Substitutions in a nanobody against a pyridoxamine 5'-phosphate oxidase N-terminal domain-containing protein

The target was a pyridoxamine 5'-phosphate oxidase N-terminal domain-containing protein: MATLPEKVSSAWDNREAAIILTTVDAAGMPNSIYATCVSKYNEETLVVANNYFSKTLKNITAGSKGSILFITKEGKAYQVKGSIEYHTEGPIFTDMKSWNPVKHPGHAATALKIEEVYAGAEKLL

The starting nanobody, numbered sequentially rather than by an antibody scheme, was: EVQLVESGGGLVQPGRSLTLSCAASGFTVSDFYMGWYRQAPGKQRELVAAIIGDRTDYADSVKGRFTISRDNAKNSIYLQMNSLRPEDTALYYCAAAEDSDFGPLYWGQGTQVTVSS

Co-folded model of the target and the binder:
């Protein structure tokens, strides 16, 4: 299992609030959403709360991998790719419930398990 | 011109059942996050049930008593409410969200459910 390079882990902490989560359907058609209810669970896992997913959830249920694209406050972009776990209970879910705003339903924790990391064209993992 | 129109509310005795309906126009319900919310006097609006593709989720207070469902042919969602209690008294809203973490963008006008002797 891959871990975030220290440079990217630091960049995550300095990101603009909204990230882009991309999933694909069985035909390869991508779907992208903005998300702000996100966190780094550990250096191997980034989490997006499922507050109001629709097509994104269809794609995840069909076995989609995922991509998280984020930009730092200095304008530097990073992309993290990997497999997706969908948690409705357990430690990742419980952790998500602790930071997800109480006004949002938090139906599940969508965990991106890190496989590849990019800084622009440069593959870092 | 998205519209959500709820119906089926009313006054019922404790222990009885009601079915709420929400007819949608301007979008396809199977493509959206759909939910039922309720608001009791003096309280915050709260999620009761959600349907997302083939998955459903419920507030703890209604699990085992309420069932959300969808009829794609009628472009509608429903809430079957069994074993109603006085604390279920509220204005019930149908809501739809686009794939996001922003919250529902579209709301119906609401249908009143009153549970009392």
């Amino acid at each position: 299992m891959a871990t975030l390079p220290e440079k990217v882990s630091s960049a995550w902490d300095n990101r603009e609030a909204a990230i882009i989560l991309t999933t694909v359907d069985a035909a390869g058609m991508p779907n992208s959403i903005y998300a702000t209810c996100v966190s780094k669970y550990n250096e191997e896992t980034l989490v997006v709360a499922n507050n109001y997913f629709s097509k994104t959830l269809k794609n995840i249920t069909a076995g989609s991998k995922g991509s998280i694209l984020f930009i730092t406050k200095e304008g530097k972009a990073y992309q993290v790719k990997g497999s997706i776990e969908y948690h409705t209970e357990g430690p990742i879910f419980t952790d998500m419930k602790s930071w997800n705003p109480v006004k949002h339903p938090g139906h599940a924790a969508t965990a991106l398990k890190i496989e590849e990391v990019y800084a622009g064209a440069e593959k870092l993992l | 011109e998205v519209q959500l129109v709820e119906s089926g509310g009313g006054l019922v005795q404790p222990g009885r059942s009601l079915t709420l309906s929400c007819a949608a126009s301007g979008f396809t319900v199977s493509d959206f996050y759909m939910g039922w919310y309720r608001q009791a006097p003096g309280k915050q609006r709260e999620l009761v049930a959600a349907i997302i593709g083939d998955r459903t989720d419920y507030a703890d207070s209604v699990k085992g008593r309420f069932t959300i469902s969808r009829d794609n042919a009628k472009n509608s969602i429903y809430l079957q409410m069994n074993s109603l209690r006085p604390e279920d008294t509220a204005l019930y809203y149908c809501a739809a969200a686009e794939d996001s973490d922003f919250g529902p963008l579209y709301w119906g006008q609401g249908t009143q459910v009153t549970v009392s002797s």

Every structure and effect on binding described here was predicted by computation, not measured.

The first candidate carried S100F in CDR3, where the serine had made a backbone-to-backbone hydrogen bond with target Y52. Predicted binding was reduced relative to the starting design, which remained the running best. The hydrogen bond was gone, and F100 only grazed target Y34 and Y52. The ring probably shifted the loop without finding a surface to settle against.

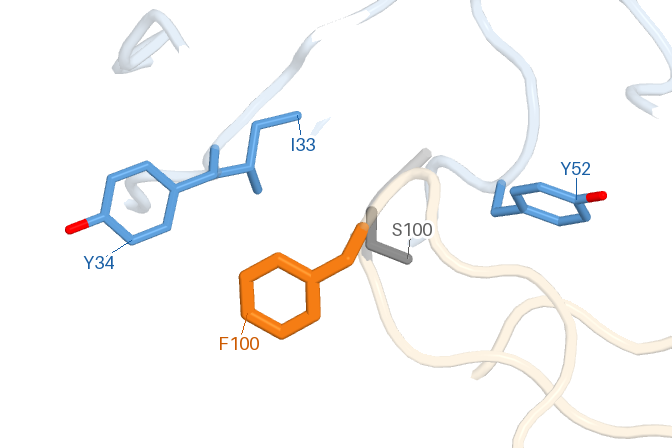
S100F beside target I33, Y34 and Y52, with the old side chain in gray, the new one in orange and target residues in blue. Dashes in these pictures mark polar contacts in a single prediction; some don't hold up in repeat predictions, and the text doesn't count them.

The next candidate combined G53L in CDR2 with E98D in CDR3. G53 had made no steady contact, and E98 had only brushed target Y52. The pair was expected to enhance affinity and became the running best. L53 lay against the target's helical L57 and K58, while D98 formed a hydrogen bond with target S54 and a salt bridge with target K55. The backbone bond to target Y52 passed from binder S100 to D99. Either the added nonpolar contact or the better placed charge could explain the gain.

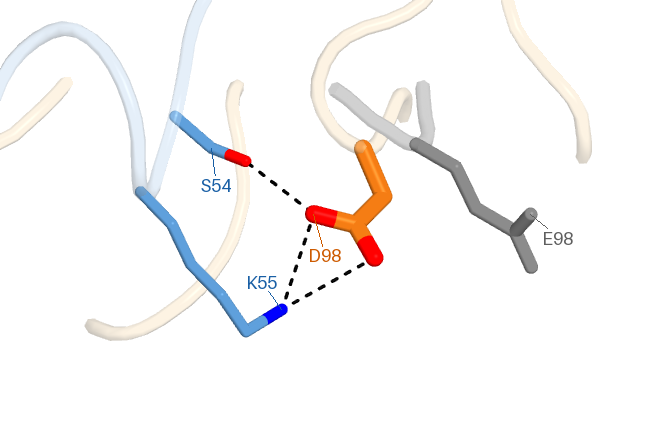
E98D with target S54 and K55.

D57S, A97N and D99W were tried together. Binder D57 had hydrogen-bonded to target H107, and A97 had rested on target Y52. D99 had been hydrogen-bonded to target N31, S54 and T56 and to the backbone from S54 to T56. Predicted binding was greatly reduced, and the substitutions were dropped. S57 hardly reached target H107, N97 stayed on target Y52, and W99 lay against target Y52 and S54 with none of the aspartate's bonds. A carboxylate suits the exposed backbone NH groups at the start of a helix, so its loss was a plausible cause, though not an isolated one.

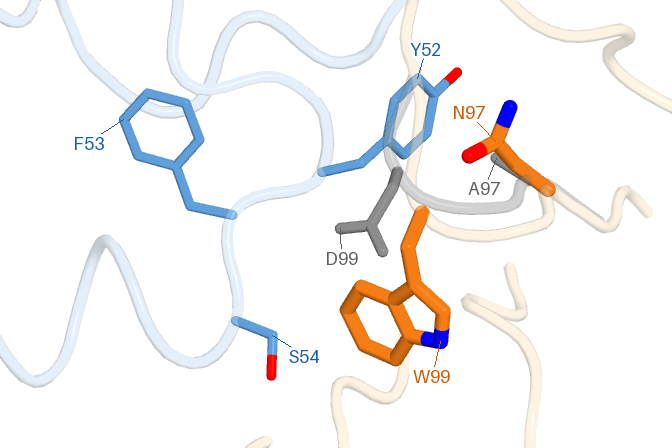
D99W and A97N with target Y52, F53 and S54, the old binder superimposed on the new pose.

Another candidate brought F32Y, I52V and R55L. Binder F32 had skimmed target S54, I52 had sat against target S54 and L57, and R55 against target L57 and Y86. Predicted binding improved, and all three were carried forward. Y32 remained peripheral, V52 kept only target S54, and L55 kept only target L57. Binder D98 lost its hydrogen bond and salt bridge, and D99 its backbone bond to target Y52. These contacts did not explain the gain, although leucine may have been a better neighbor than arginine for the target's nonpolar L57.

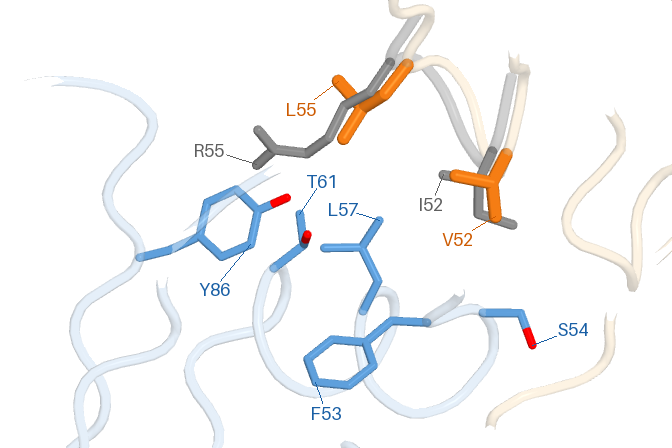
I52V and R55L with target F53, S54, L57, T61 and Y86.

A50S, D98H and G103R changed residues that had made only glancing contact, A50 with target H107, D98 with target Y52 and S54, and G103 with target Y52. Predicted binding was essentially unchanged, so the running best stood. The new residues were just as marginal, with S50 near target H107, H98 near target Y52, and R103 near target Y52 and H104. They apparently neither added nor disturbed much.

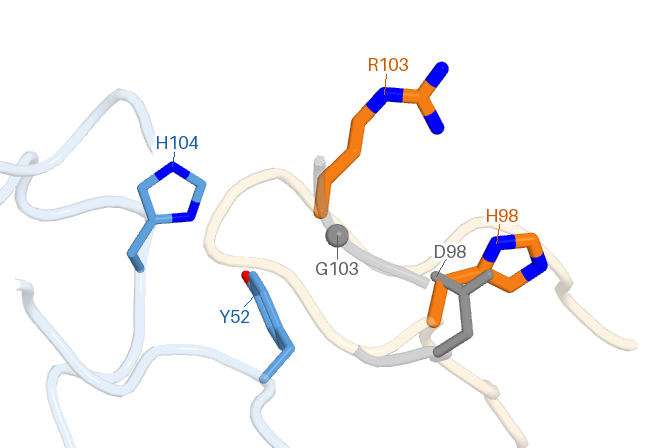
G103R and D98H with target Y52 and H104.

Y33R in CDR1 was paired with D98T. Binder Y33 had leaned on target Y52 and H107 and hydrogen-bonded to the histidine, whereas D98 had only grazed target Y52 and S54. This candidate was expected to reduce affinity sharply and was not kept. The nanobody could not be placed reliably on the target. Since position 98 had tolerated histidine, the likelier cause was the exchange of a flat aromatic ring at 33 for a flexible, charged chain.

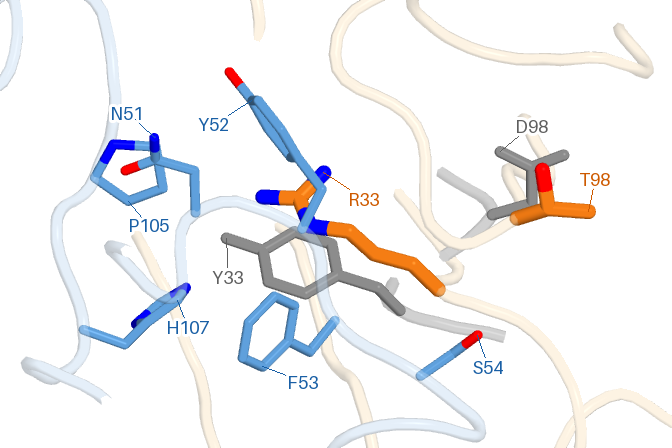
Y33R and D98T with target N51, Y52, F53, S54, P105 and H107.

A97Y and D101N followed, both in CDR3. A97 had rested on target Y52, while D101 had lain against target A35 and C37 and hydrogen-bonded to target T36 and the backbone of T36 and C37. A large reduction in predicted binding left the running best in place. Y97 still met target Y52, but N101 had no steady contact, and binder D99 lost its bond to target N31. The return of the salt bridge from binder D98 did not compensate. A neutral amide may have held the target loop less well than a carboxylate, or the tyrosine may have pushed CDR3 aside.

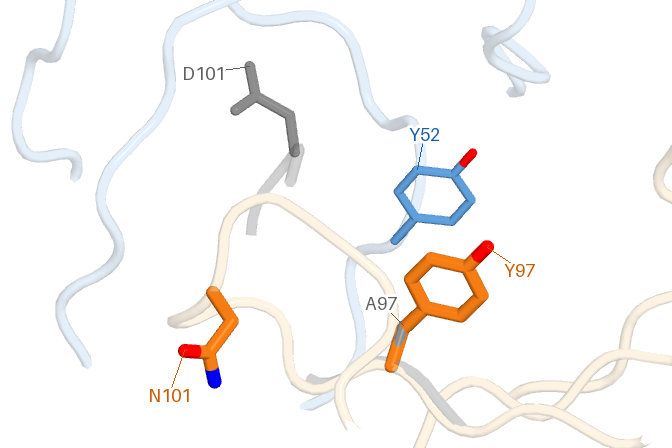
D101N and A97Y with target Y52, the old binder superimposed on the new pose.

D99M was combined with G103L. D99 had bonded to target N31, T56 and the backbone from S54 to T56, and G103 had brushed target Y52. Predicted binding was strongly reduced, and neither substitution was retained. M99 only skimmed target I33, Y34 and Y52, and L103 found no steady partner. Methionine's inability to replace the aspartate's hydrogen bonds was probably the main problem, although the leucine could have contributed.

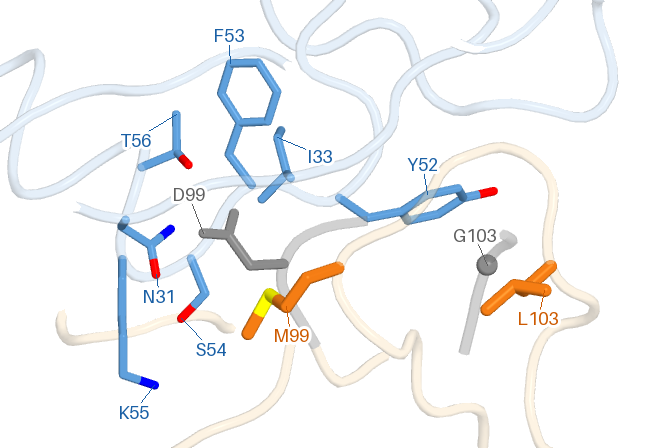
D99M and G103L with target N31, I33 and Y52 through T56.

D99F and G103M altered the same binder residues, the aspartate at the start of the target helix and the glycine near target Y52. They were expected to reduce affinity greatly, and the running best was kept. No dependable pose emerged from which to read new contacts. A phenyl ring was presumably too large and nonpolar for the site the aspartate had filled.

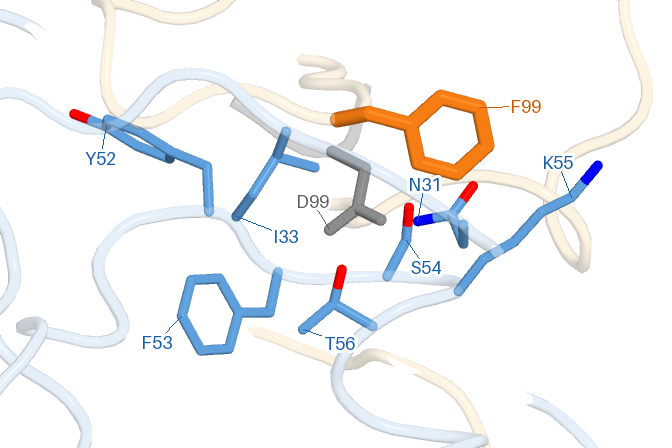
D99F with target N31, I33 and Y52 through T56.

The next candidate held L53V and A97I. Binder L53 had covered target L57 and K58, and A97 had touched target Y52. Predicted binding was reduced, so both were set aside. V53 reached target L57 but not K58. I97 remained on target Y52, while binder P104 lost its contact with that ring. Valine may have been too short to span the helix surface, and isoleucine may have crowded the proline away, but the two effects were not separated.

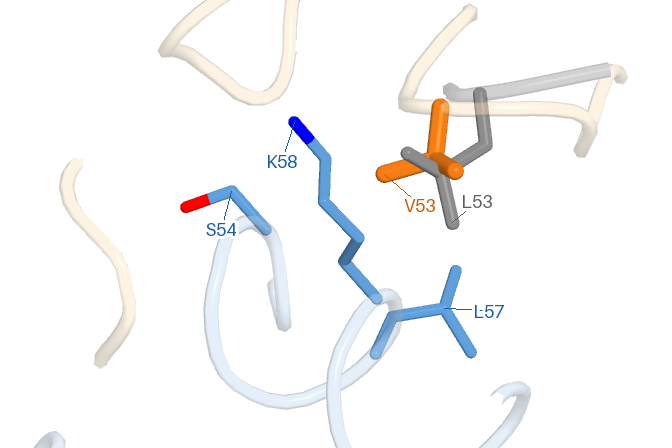
L53V with target S54, L57 and K58.

S100Y was made alone, at a serine that by now only brushed target Y34 and Y52. It was expected to reduce affinity and was not adopted. Y100 settled against target Y34, but its neighbor D101 lost its packing against target C37. Together with S100F, this suggested that an aromatic ring at 100 disturbed the loop more than any new contact repaid.

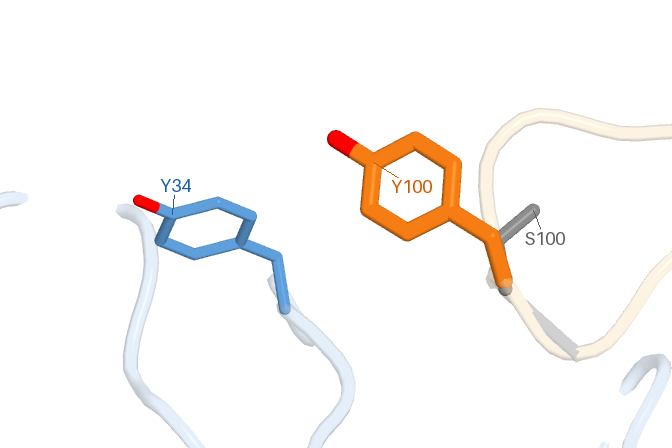
S100Y with target Y34.

F102G removed a CDR3 ring that had lain on target Y34 in the starting design but only grazed target Y52 in the running best. Predicted binding was improved, making this candidate the running best. G102 itself made little contact, skimming target Y52 and H104. Elsewhere, binder D98 regained its bonds to target S54 and K55, and V52 reached target L57, while D101 let go of target C37 and D99 stopped packing against target K55. Trading an underused ring for a flexible glycine may have let the loop seat more favorably.

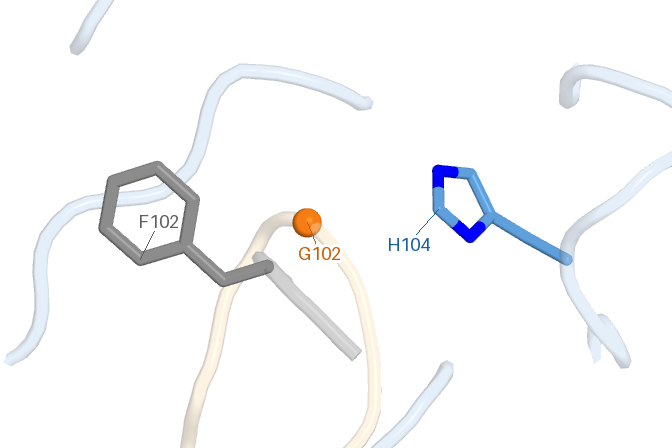
F102G with target H104.

D99L was then tried by itself. The aspartate had nestled against target I33, F53, S54 and T56, with hydrogen bonds that included target N31, T56 and the backbone from S54 to T56. Predicted binding was greatly reduced, and the aspartate stayed. The modelled complex had no trustworthy pose. Leucine resembles aspartate in its branched shape but lacks the charge and the side-chain oxygens, so this single substitution pointed to polar chemistry as what the site required.

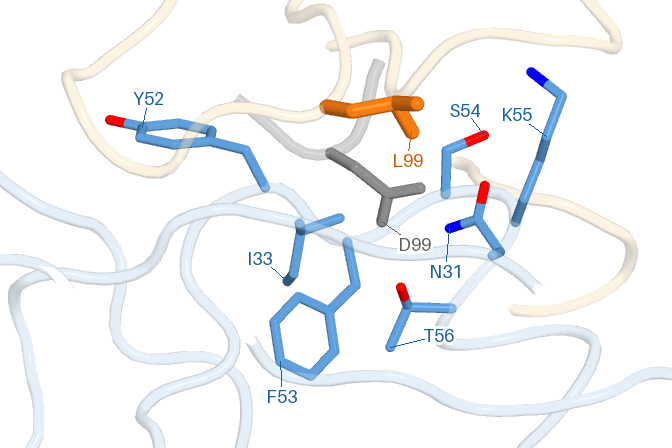
D99L with target N31, I33 and Y52 through T56.

V29F, Y33S and D101P came as a set. Binder V29 had made no steady contact, Y33 had engaged target Y52 and H107, and D101 had lain on target A35 and T36, hydrogen-bonding to the latter. The set was expected to reduce affinity substantially and was discarded. F29 still lacked a steady contact, S33 scarcely reached target Y52 and F53, and P101 rested on target Y34 without hydrogen bonds. Losing the ring at 33, the carboxylate at 101 or both was the probable cause.

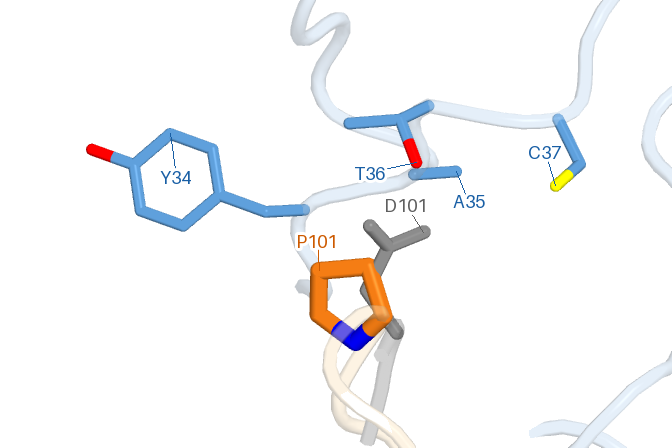
D101P with target Y34, A35, T36 and C37.

S100V and D101V changed adjacent residues, the serine lightly touching target Y52 and the aspartate bonded to target T36. Predicted binding was much reduced, and the running best held. V100 packed against target Y52, and V101 against target Y34 and T36, but the hydrogen bonds to T36 disappeared. Nonpolar contact seemed a poor replacement for them, though valine at 100 might also have strained the loop.

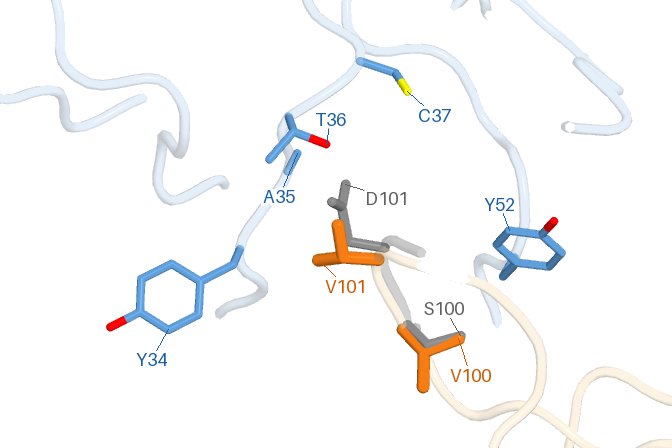
D101V and S100V with target Y34, A35, T36, C37 and Y52.

Y32R was paired with G103Y. Binder Y32 had grazed target S54, and G103 had grazed target Y52 and H104. With predicted binding reduced, neither was carried forward. R32 stayed peripheral, Y103 lay against target H104, and binder S100 gained backbone bonds to target Y52 and F53. However, binder D98 lost its bonds to target S54 and K55, and V52 lost target L57. The shift may have cost more than it gained, but neither substitution could be singled out.

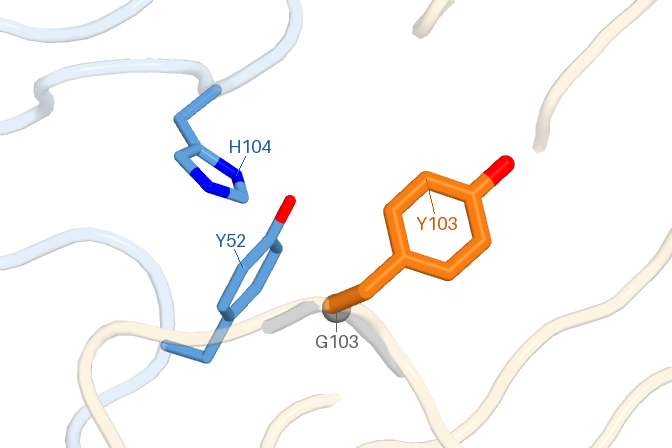
G103Y with target Y52 and H104.

The best design overall carried F32Y, I52V, G53L, R55L, E98D and F102G. Its predicted binding was greatly improved over the start, and its interface was modelled with confidence. Its sequence was: EVQLVESGGGLVQPGRSLTLSCAASGFTVSDYYMGWYRQAPGKQRELVAAIVLDLTDYADSVKGRFTISRDNAKNSIYLQMNSLRPEDTALYYCAAADDSDGGPLYWGQGTQVTVSS

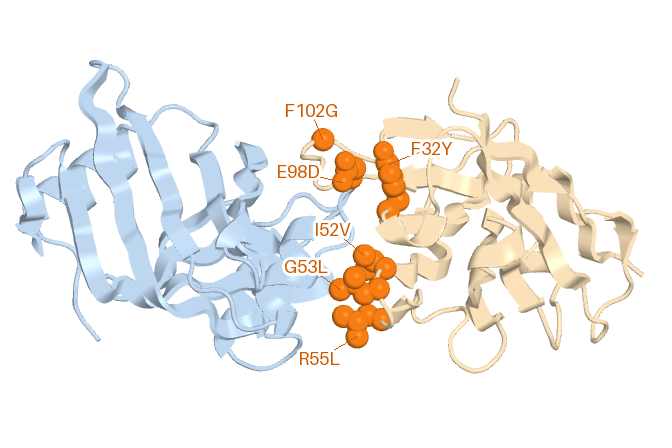
The whole final complex, with the target in pale blue, the binder in pale orange and the side chains that differ from the start as orange spheres.

Above all, the predictions favored an aspartate at binder position 99, bonded to target N31 and to the stretch from S54 to T56 where the helix begins. They also favored an aspartate at binder 101 for target T36, and a tyrosine at binder 33 for target Y52 and H107. Every candidate that replaced one of these had greatly reduced predicted binding, although only position 99 was changed alone. Binder D57 supplied a further hydrogen bond to target H107, and framework L47 rested on target P105.

Around this core, the predictions favored aliphatic side chains at binder 52, 53 and 55 against target L57, and alanine at 97 beside P104 on target Y52, though these preferences came from combined substitutions. An aspartate at binder 98 could pair with target K55, but that salt bridge did not consistently track the outcome. Small residues were preferred at binder 100 and 102, serine and glycine respectively. The choices to avoid, as modelled, were aromatic rings at 100, probably larger side chains at 97, and especially the exchange of the carboxylates at 99 and 101 for nonpolar bulk.